# Substitutions in a minibinder against a mycobacterial NTF2 family protein

The target was a nuclear transport factor 2 family protein from Mycobacteriaceae.

Target sequence: MSAEVNRALTLRFFDHWFSGRIDDALALVAEDFTFTVPGDPARFPLAGTYDRTGWTDMLARVGAVMPEGVSADILACVADDEQAVVVAHTFGTSRTGRRYDNDLCYVVRIADGRLASCREYLETIHANDVLAEGV

Starting minibinder: NELKALLKEQEPQPDAILEYLIENNGGYLDIEKAERLLLELMQSVLKDRGLEHSPEEILEAIREYLEENEEKIRKIEEEERERQRRRQ

In silico complex, binder last:
Amino acid sequence: MSAEVNRALTLRFFDHWFSGRIDDALALVAEDFTFTVPGDPARFPLAGTYDRTGWTDMLARVGAVMPEGVSADILACVADDEQAVVVAHTFGTSRTGRRYDNDLCYVVRIADGRLASCREYLETIHANDVLAEGV
Amino acid sequence: NELKALLKEQEPQPDAILEYLIENNGGYLDIEKAERLLLELMQSVLKDRGLEHSPEEILEAIREYLEENEEKIRKIEEEERERQRRRQ
């Protein structure tokens, strides 16, 4: 698939996700899609590799801490014929009034016109401080 | 025809491509770019299924698809232009 098609699919996935249209986001991914948050789960409980159901469960757990949701500004998207990289700033306010502001890099692989995997690299100390209050 | 039906089967991928192009062109669909990107999608789908069709046959089906979805496309364009005005 061309870089521009992969860029289009990736950006639409993120738009659906961060607009709360989770079913629409899932319609763009493969059946065996995986979402990975690298890290040591003993120190950062959100770390792990999630299938489609696991990813939606993780989003629900984050939503419990962030009742108004997490917003994203897409700062960059670079794609080639196999993958795309998205740089984003995500932000919001927790249930207890704590501010969440994080800079992220997502690495997405595309195969057969569908997102096959997404890896989320984020600043984990701040994420743990804010999001762990609900974990 | 068969190719047009196959393209429709690929939704939501065609929809995602059209929405992306509209967003990145000020709320208007660039038809030539849409044809090019949908051709790339269809060539990949056809290759995966072991089917061979000329680019001209595929483009004909794409043009029919775009024509049949003209009202949906116009609605997407209008919604995007309104969204962009609200951001300013």
């Amino acid at each position: 698939m061309s870089a521009e098609v992969n860029r289009a699919l990736t950006l639409r996935f993120f738009d659906h996700w961060f607009s709360g249209r989770i079913d629409d986001a899932l319609a763009l991914v493969a059946e065996d899609f995986t979402f990975t948050v690298p890290g040591d789960p003993a120190r950062f409980p959100l770390a792990g590799t999630y299938d489609r159901t696991g990813w939606t469960d993780m989003l629900a757990r984050v939503g419990a801490v962030m009742p108004e949701g997490v917003s994203a500004d897409i700062l960059a998207c670079v794609a080639d014929d196999e993958q795309a990289v998205v740089v984003a700033h995500t932000f919001g306010t927790s249930r207890t009034g704590r501010r969440y502001d994080n800079d992220l890099c997502y690495v997405v692989r595309i195969a057969d016109g569908r997102l096959a995997s997404c890896r989320e690299y984020l600043e984990t100390i701040h994420a743990n401080d804010v999001l762990a209050e609900g974990v | 025809n068969e190719l047009k039906a196959l393209l429709k089967e690929q939704e939501p991928q065609p929809d995602a491509i059209l929405e992306y192009l509209i967003e990145n062109n000020g709320g208007y669909l660039d038809i030539e770019k849409a044809e090019r990107l949908l051709l790339e999608l269809m060539q990949s789908v056809l290759k995966d299924r072991g089917l061979e069709h000329s680019p001209e046959e595929i483009l004909e089906a794409i043009r029919e698809y775009l024509e049949e979805n003209e009202e949906k496309i116009r609605k997407i364009e209008e919604e995007e232009r309104e969204r962009q005005r609200r951001r300013q």

All structures and effects on binding here were computed from predicted complexes, not measured.

## 1. D48K

D48K, in the binder's second helix, was predicted to strengthen binding. Asp48 had sat near Asp112 in a target loop, placing negative charges together. Lysine lay against that aspartate and formed a salt bridge, plausibly turning repulsion into attraction. This mutant became the parent sequence.

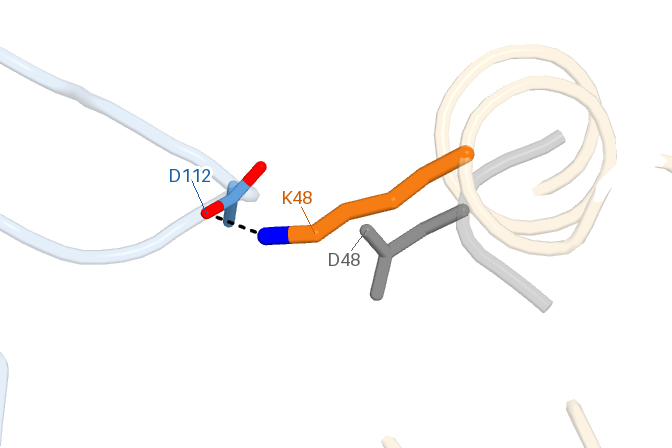
D48K, with the old side chain in gray, the new one in orange and the target's Asp112 in blue. These views use one predicted model apiece and draw its polar contacts as dashes; some don't hold up in repeat predictions, and the text doesn't count them.

## 2. Y20L

With Y20L, computed binding went down sharply, and the parent sequence was kept. Tyr20, in the binder's first helix, had rested against Arg7, Ala8 and Leu11 on a target helix. The mutant could not be placed reliably on the target. Leucine is hydrophobic but shorter than tyrosine, and probably could not replace the ring's broad surface.

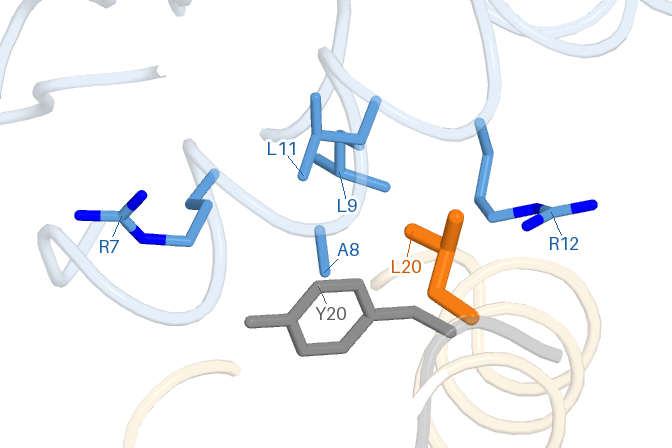
Y20L overlaid on the parent pose, with target Arg7, Ala8, Leu11 and Arg12.

## 3. E11D, E19R, Y20E, L37A

Combining E11D, E19R, Y20E and L37A ranked far worse. No dependable complex emerged, and the mutant was dropped. Binder Glu11 had made no lasting contact, but Glu19 had formed a salt bridge with target Arg12, where another arginine would be expected to repel. The mutant also lost the Tyr20 ring and most of Leu37, which had lain against target Glu4 and Val5. Any of these changes could have contributed.

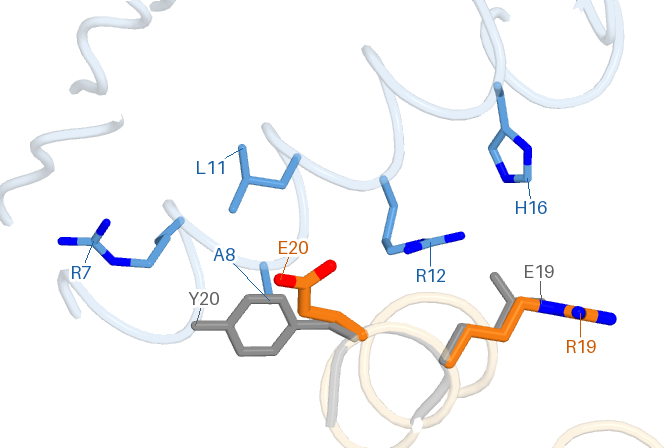
Y20E and E19R superimposed on the parent pose, near target Arg7, Leu11, Arg12 and His16.

## 4. E23A, R36K, E40Q, L41F

E23A, R36K, E40Q and L41F together left computed binding about unchanged, so the parent sequence stayed. The binder lost the salt bridges from Glu23 to target Arg12 and from Arg36 to target Glu4. Meanwhile, Gln40 kept the hydrogen bond to target Ser2 and nestled against it, Phe41 met target Met1 more fully than leucine had, and Tyr20 gained a hydrogen bond to target Arg7. Gains and losses may have cancelled.

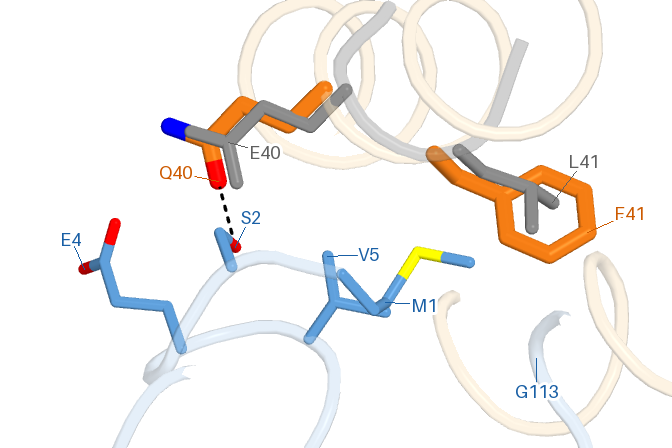
E40Q and L41F beside target Met1, Ser2, Glu4 and Val5.

## 5. E23Y

E23Y was predicted to diminish binding greatly and was not kept. Tyrosine gave up the salt bridge to target Arg12 and found no steady partner. Nearby, binder Tyr20 traded its packing against target Arg7 for a hydrogen bond. Since mutant 4 had lost the same salt bridge without an overall penalty, either the bulky ring added a cost here or the other substitutions had compensated there.

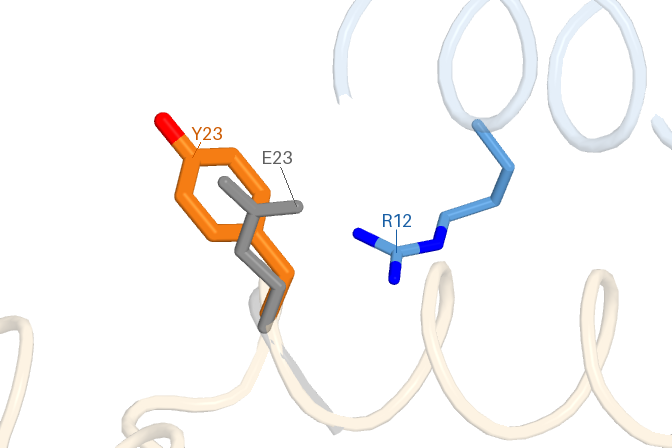
E23Y next to target Arg12.

## 6. K48S

K48S made little difference to predicted binding, and lysine was retained. Serine only grazed target Asp112 and formed no salt bridge. That a small neutral residue did about as well suggested that D48K had helped mainly by removing a negative charge.

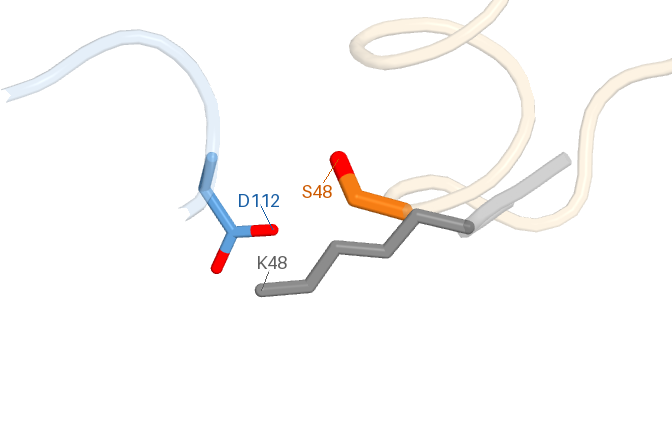
K48S and target Asp112.

## 7. L41F

On its own, L41F raised computed binding and gave the new parent sequence. Leu41, in the second helix, had only brushed target Met1, whereas phenylalanine reached both Met1 and Val5. The larger ring probably covered this hydrophobic patch better. Binder Glu40 also settled against target Ser2, and Tyr20 gained a hydrogen bond to target Arg7.

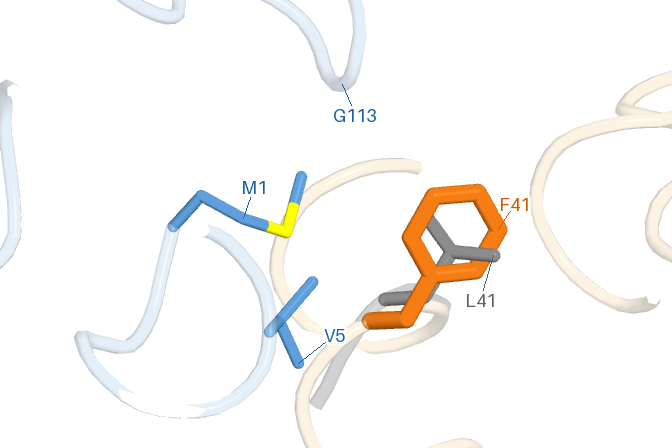
L41F among target Met1, Val5 and Gly113.

## 8. Q13E, Y20L, F41L, S44M

The mutant carrying Q13E, Y20L, F41L and S44M ranked far worse and was discarded, its position on the target uncertain. Binder Gln13 had hydrogen-bonded to the backbone of target Leu28 and Gly113, and glutamate lacks its donor group. Phe41 and Ser44 had both touched target Met1. Because Y20L alone had already been very costly, little could be learned about the other substitutions.

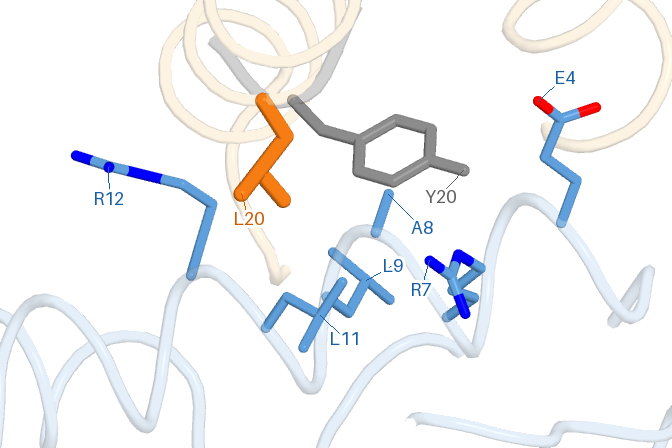
Y20L laid over the parent pose, with target Glu4, Arg7, Ala8 and Leu11.

## 9. P12V, E40T, F41Y, S44Y

Together, P12V, E40T, F41Y and S44Y were predicted to weaken binding severely. No trustworthy pose was found, and the parent sequence stood. Binder Pro12 had rested on target Ala27 and Leu28, while Glu40, Phe41 and Ser44 had gathered around target Met1, Ser2 and Val5. Tyrosines may have crowded that end of the target chain, and threonine may have been too short to reach Ser2, but no cause was isolated.

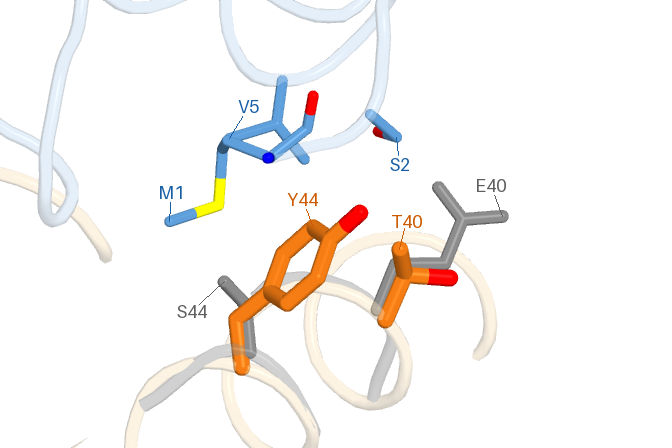
S44Y and E40T placed on the parent pose, by target Met1, Ser2 and Val5.

## 10. P12T

Computed binding fell steeply with P12T, which was rejected. Threonine still touched target Ala27 and Leu28, as proline had, but neighboring binder Gln13 lost its hydrogen bond to the Leu28 backbone. Proline restricts backbone shape and may have held this part of the first helix in position for that bond.

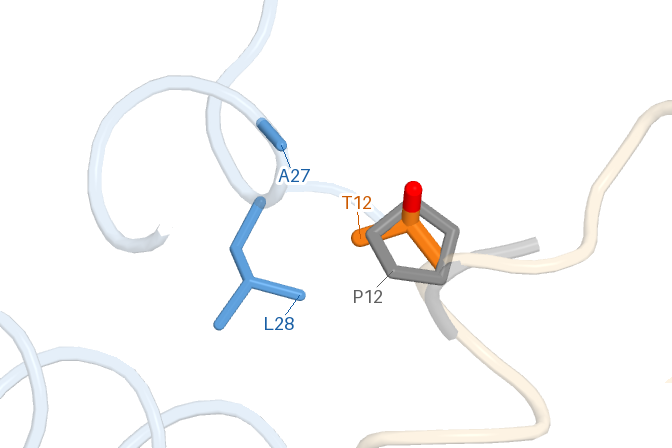
P12T against target Ala27 and Leu28.

## 11. Y20D, K33H, E40V, S44V

Y20D, K33H, E40V and S44V jointly ranked far worse, yielding no credible complex, and were set aside. Aspartate replaced the Tyr20 ring with a short, charged group, and Val40 could not make a side-chain hydrogen bond to target Ser2. Binder Ser44 had touched target Met1, while Lys33 had no regular partner. The result fitted a need for tyrosine at position 20 without separately testing it.

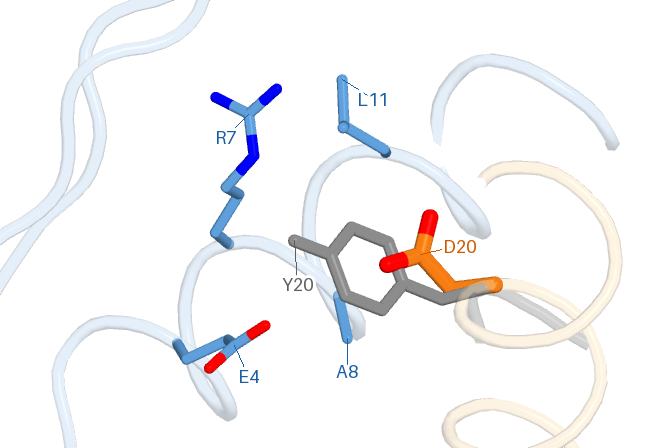
Y20D overlaid on the parent pose, facing target Glu4, Arg7, Ala8 and Leu11.

## 12. P55E, E67K

The pair P55E and E67K was predicted to boost binding and was carried forward. Both positions were in the binder's third helix, and neither made lasting contact with the target before or after. The only new feature, binder Arg83 approaching target Arg12, brought positive charges together, so the contacts did not explain the gain.

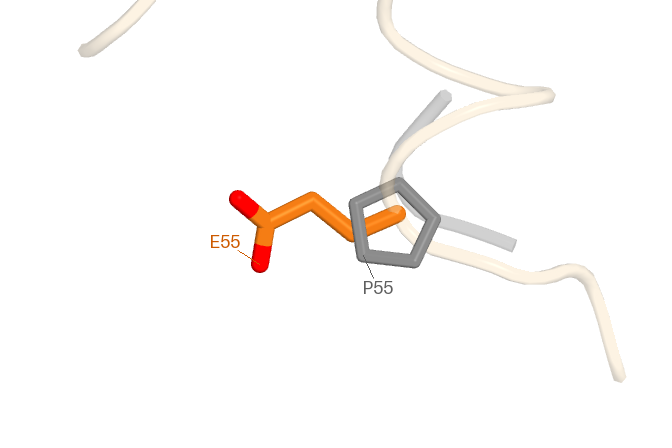
P55E, with no target residue near enough to be shown.

## 13. Q10F, L46A, L59R, I62V

With Q10F, L46A, L59R and I62V, computed binding went up, and this mutant became the parent sequence. Binder Gln10 had lacked a steady partner, but phenylalanine lay against target Gly113 and Arg114. Positions 46, 59 and 62 stayed out of the interface.

Binder Gln13 shifted from Gly113 and Arg114 to a hydrogen bond with the target's Ala27 backbone. Phe41 also reached Gly113, while binder Arg49 came near the similarly charged Arg114. The new ring was a plausible source of the gain, though this mutant could not establish that.

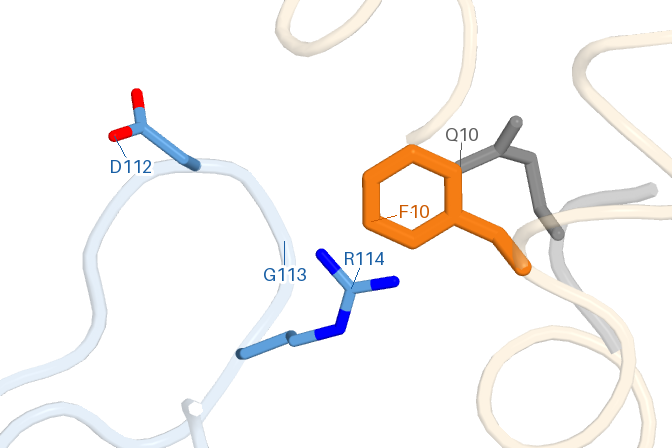
Q10F alongside target Asp112, Gly113 and Arg114.

## 14. F10Q

The reversion F10Q ranked worse, so phenylalanine stayed. Glutamine only skimmed target Arg114. Binder Gln13 moved its hydrogen bond from Ala27 back to Gly113, Phe41 lost touch with Gly113, and Arg49 no longer approached Arg114. This single substitution showed that Phe10 contributed to predicted binding, probably because a flat ring fits well over an exposed glycine and along an arginine side chain.

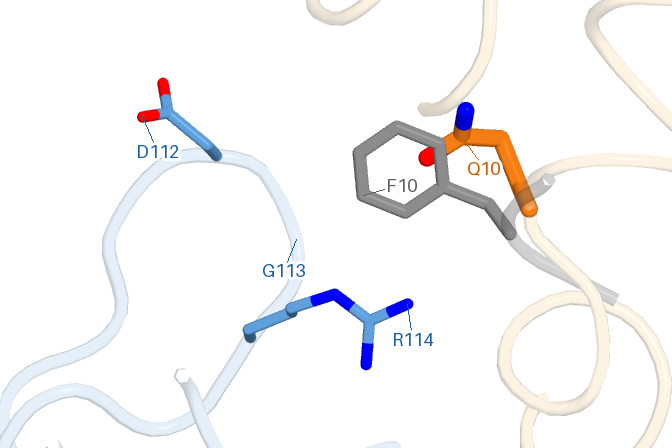
F10Q near target Asp112, Gly113 and Arg114.

## 15. L37K

L37K was predicted to weaken binding drastically and was not adopted. Binder Leu37 had rested against target Glu4 and Val5, but with lysine the binder had no well-defined placement. Although a positive charge near Glu4 might look attractive, the position apparently needed a nonpolar side chain against Val5.

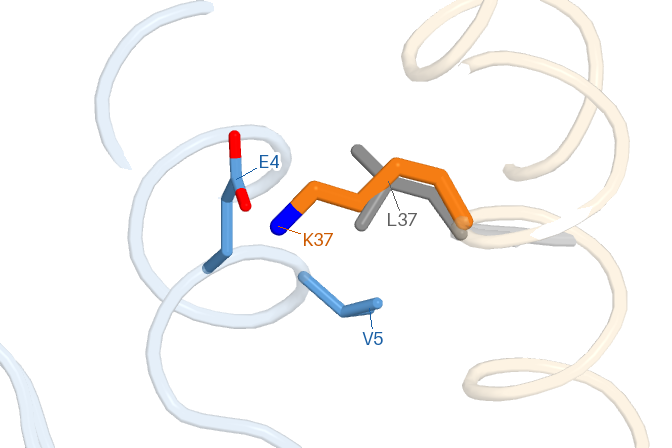
L37K superimposed on the parent pose, beside target Glu4 and Val5.

## 16. F10Q, Q13P, F41L, M42I

Computed binding dropped heavily with F10Q, Q13P, F41L and M42I, and the parent sequence was retained. Gln10 made a backbone hydrogen bond with target Arg114, but the ring's packing was gone. Pro13 touched target Leu28 and Arg114 without glutamine's hydrogen bonds to Ala27 and Leu28. Leu41 reached only target Met1, and position 42 remained outside the interface.

Binder Tyr20 and Glu23 also lost their contacts with target Arg12. Since the mutant reversed two favorable substitutions, the fall could not be assigned to proline alone.

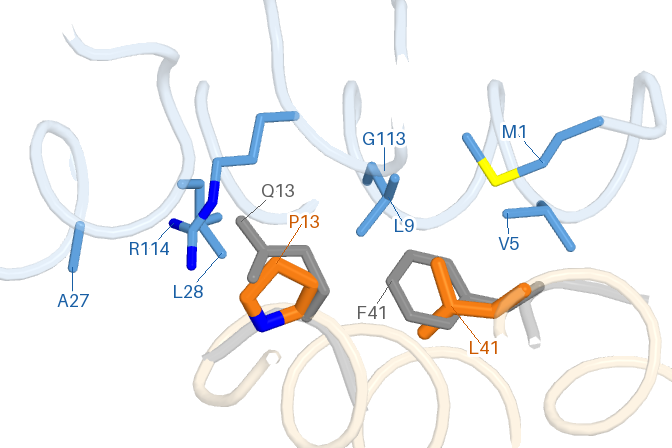
Q13P and F41L with target Met1, Val5, Leu9, Ala27, Leu28 and Arg114.

## 17. Q13R, R36N

Q13R with R36N ranked far worse and was abandoned. Arg13 stayed against target Leu9 but lost the hydrogen bonds to Ala27 and Leu28, lying instead by Gly113 and the positive Arg114. It may have displaced binder Phe10 and Phe41, which both lost their contacts there. Asn36 also gave up the salt bridge to target Glu4. Mutant 4 had tolerated that loss, making Q13R the likelier, though unproven, cause.

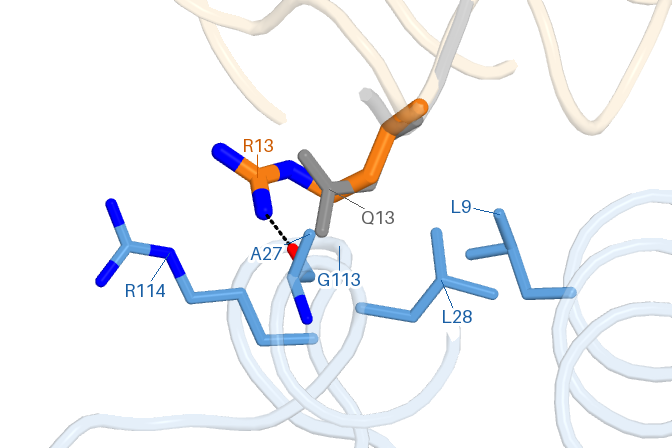
Q13R among target Leu9, Ala27, Leu28, Gly113 and Arg114.

## 18. E19G, E40I

E19G and E40I were together predicted to diminish binding greatly, leaving no reliable pose, so the parent sequence remained. Glycine removed the salt bridge and packing between binder Glu19 and target Arg12, and it also tends to destabilize helices. Isoleucine could not replace the hydrogen bond from binder Glu40 to target Ser2. Their separate costs were unknown.

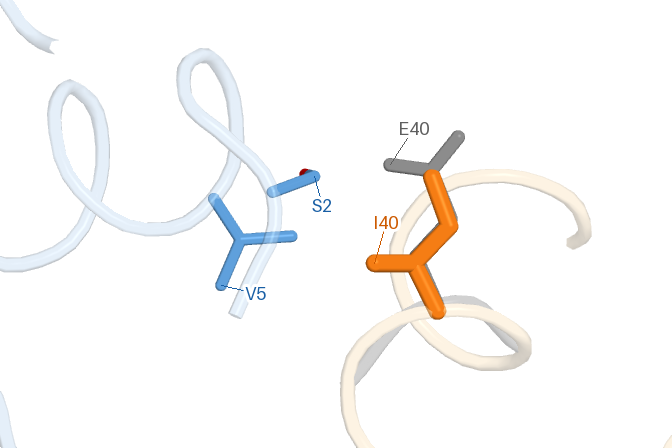
E40I laid over the parent pose, near target Ser2 and Val5.

## 19. L37M

L37M left predicted binding essentially level, and leucine was kept. Methionine lay against target Glu4 and Val5 just as leucine had. Taken with L37K, this suggested that nonpolar character mattered more here than exact shape.

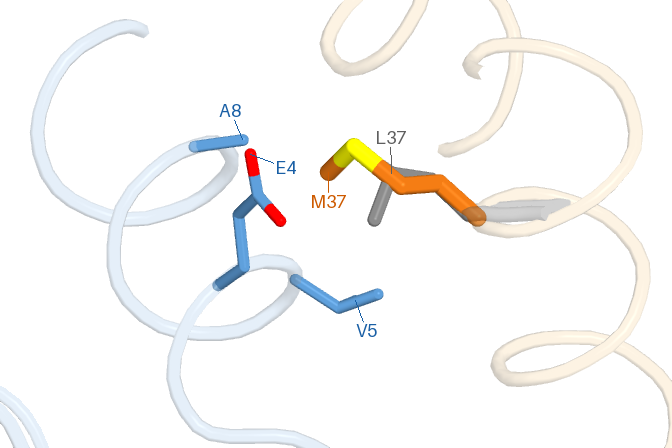
L37M beside target Glu4, Val5 and Ala8.

## The final design and what the target favored

The best design was mutant 13, which ranked far better than the start and had a confidently predicted interface. It carried Q10F, L41F, L46A, D48K, P55E, L59R, I62V and E67K.

Final sequence: NELKALLKEFEPQPDAILEYLIENNGGYLDIEKAERLLLEFMQSVAKKRGLEHSEEEIREAVREYLKENEEKIRKIEEEERERQRRRQ

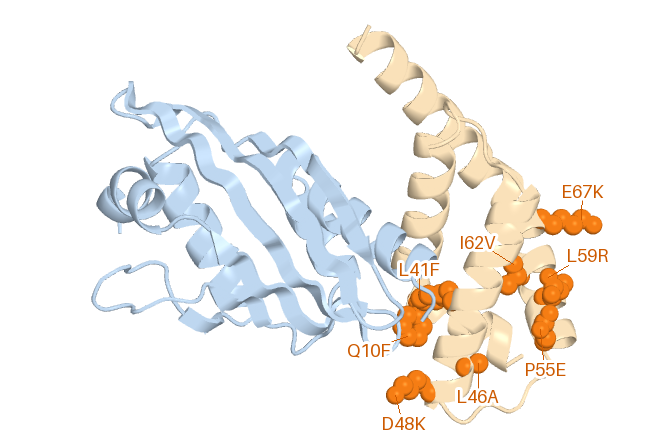
The final complex, with the target in pale blue, the binder in pale orange and side chains that differ from the start as orange spheres.

The predictions favored aromatic rings at three binder positions: Tyr20 across target Arg7, Ala8, Leu11 and Arg12; Phe41 against Met1, Val5 and Gly113; and Phe10 over Gly113 and Arg114. They also favored leucine or methionine at position 37, against Glu4 and Val5, and proline at position 12, beside Ala27.

Polar contacts surrounded this packing. The favored designs kept Gln13, which ended up hydrogen-bonded to the target's Ala27 and Leu28 backbone, glutamates at 19 and 23 facing Arg12, and a hydrogen-bonding residue at 40 for Ser2. Much of that evidence came from combined substitutions, and the salt bridges from positions 23 and 36 could be lost in one combination. At position 48, lysine and serine served about equally.

The predictions argued against smaller side chains in place of the rings, a negative charge beside target Asp112, lysine at 37, threonine at 12 and tyrosine at 23. Less certainly, they also disfavored a positive charge at position 13, next to target Arg114.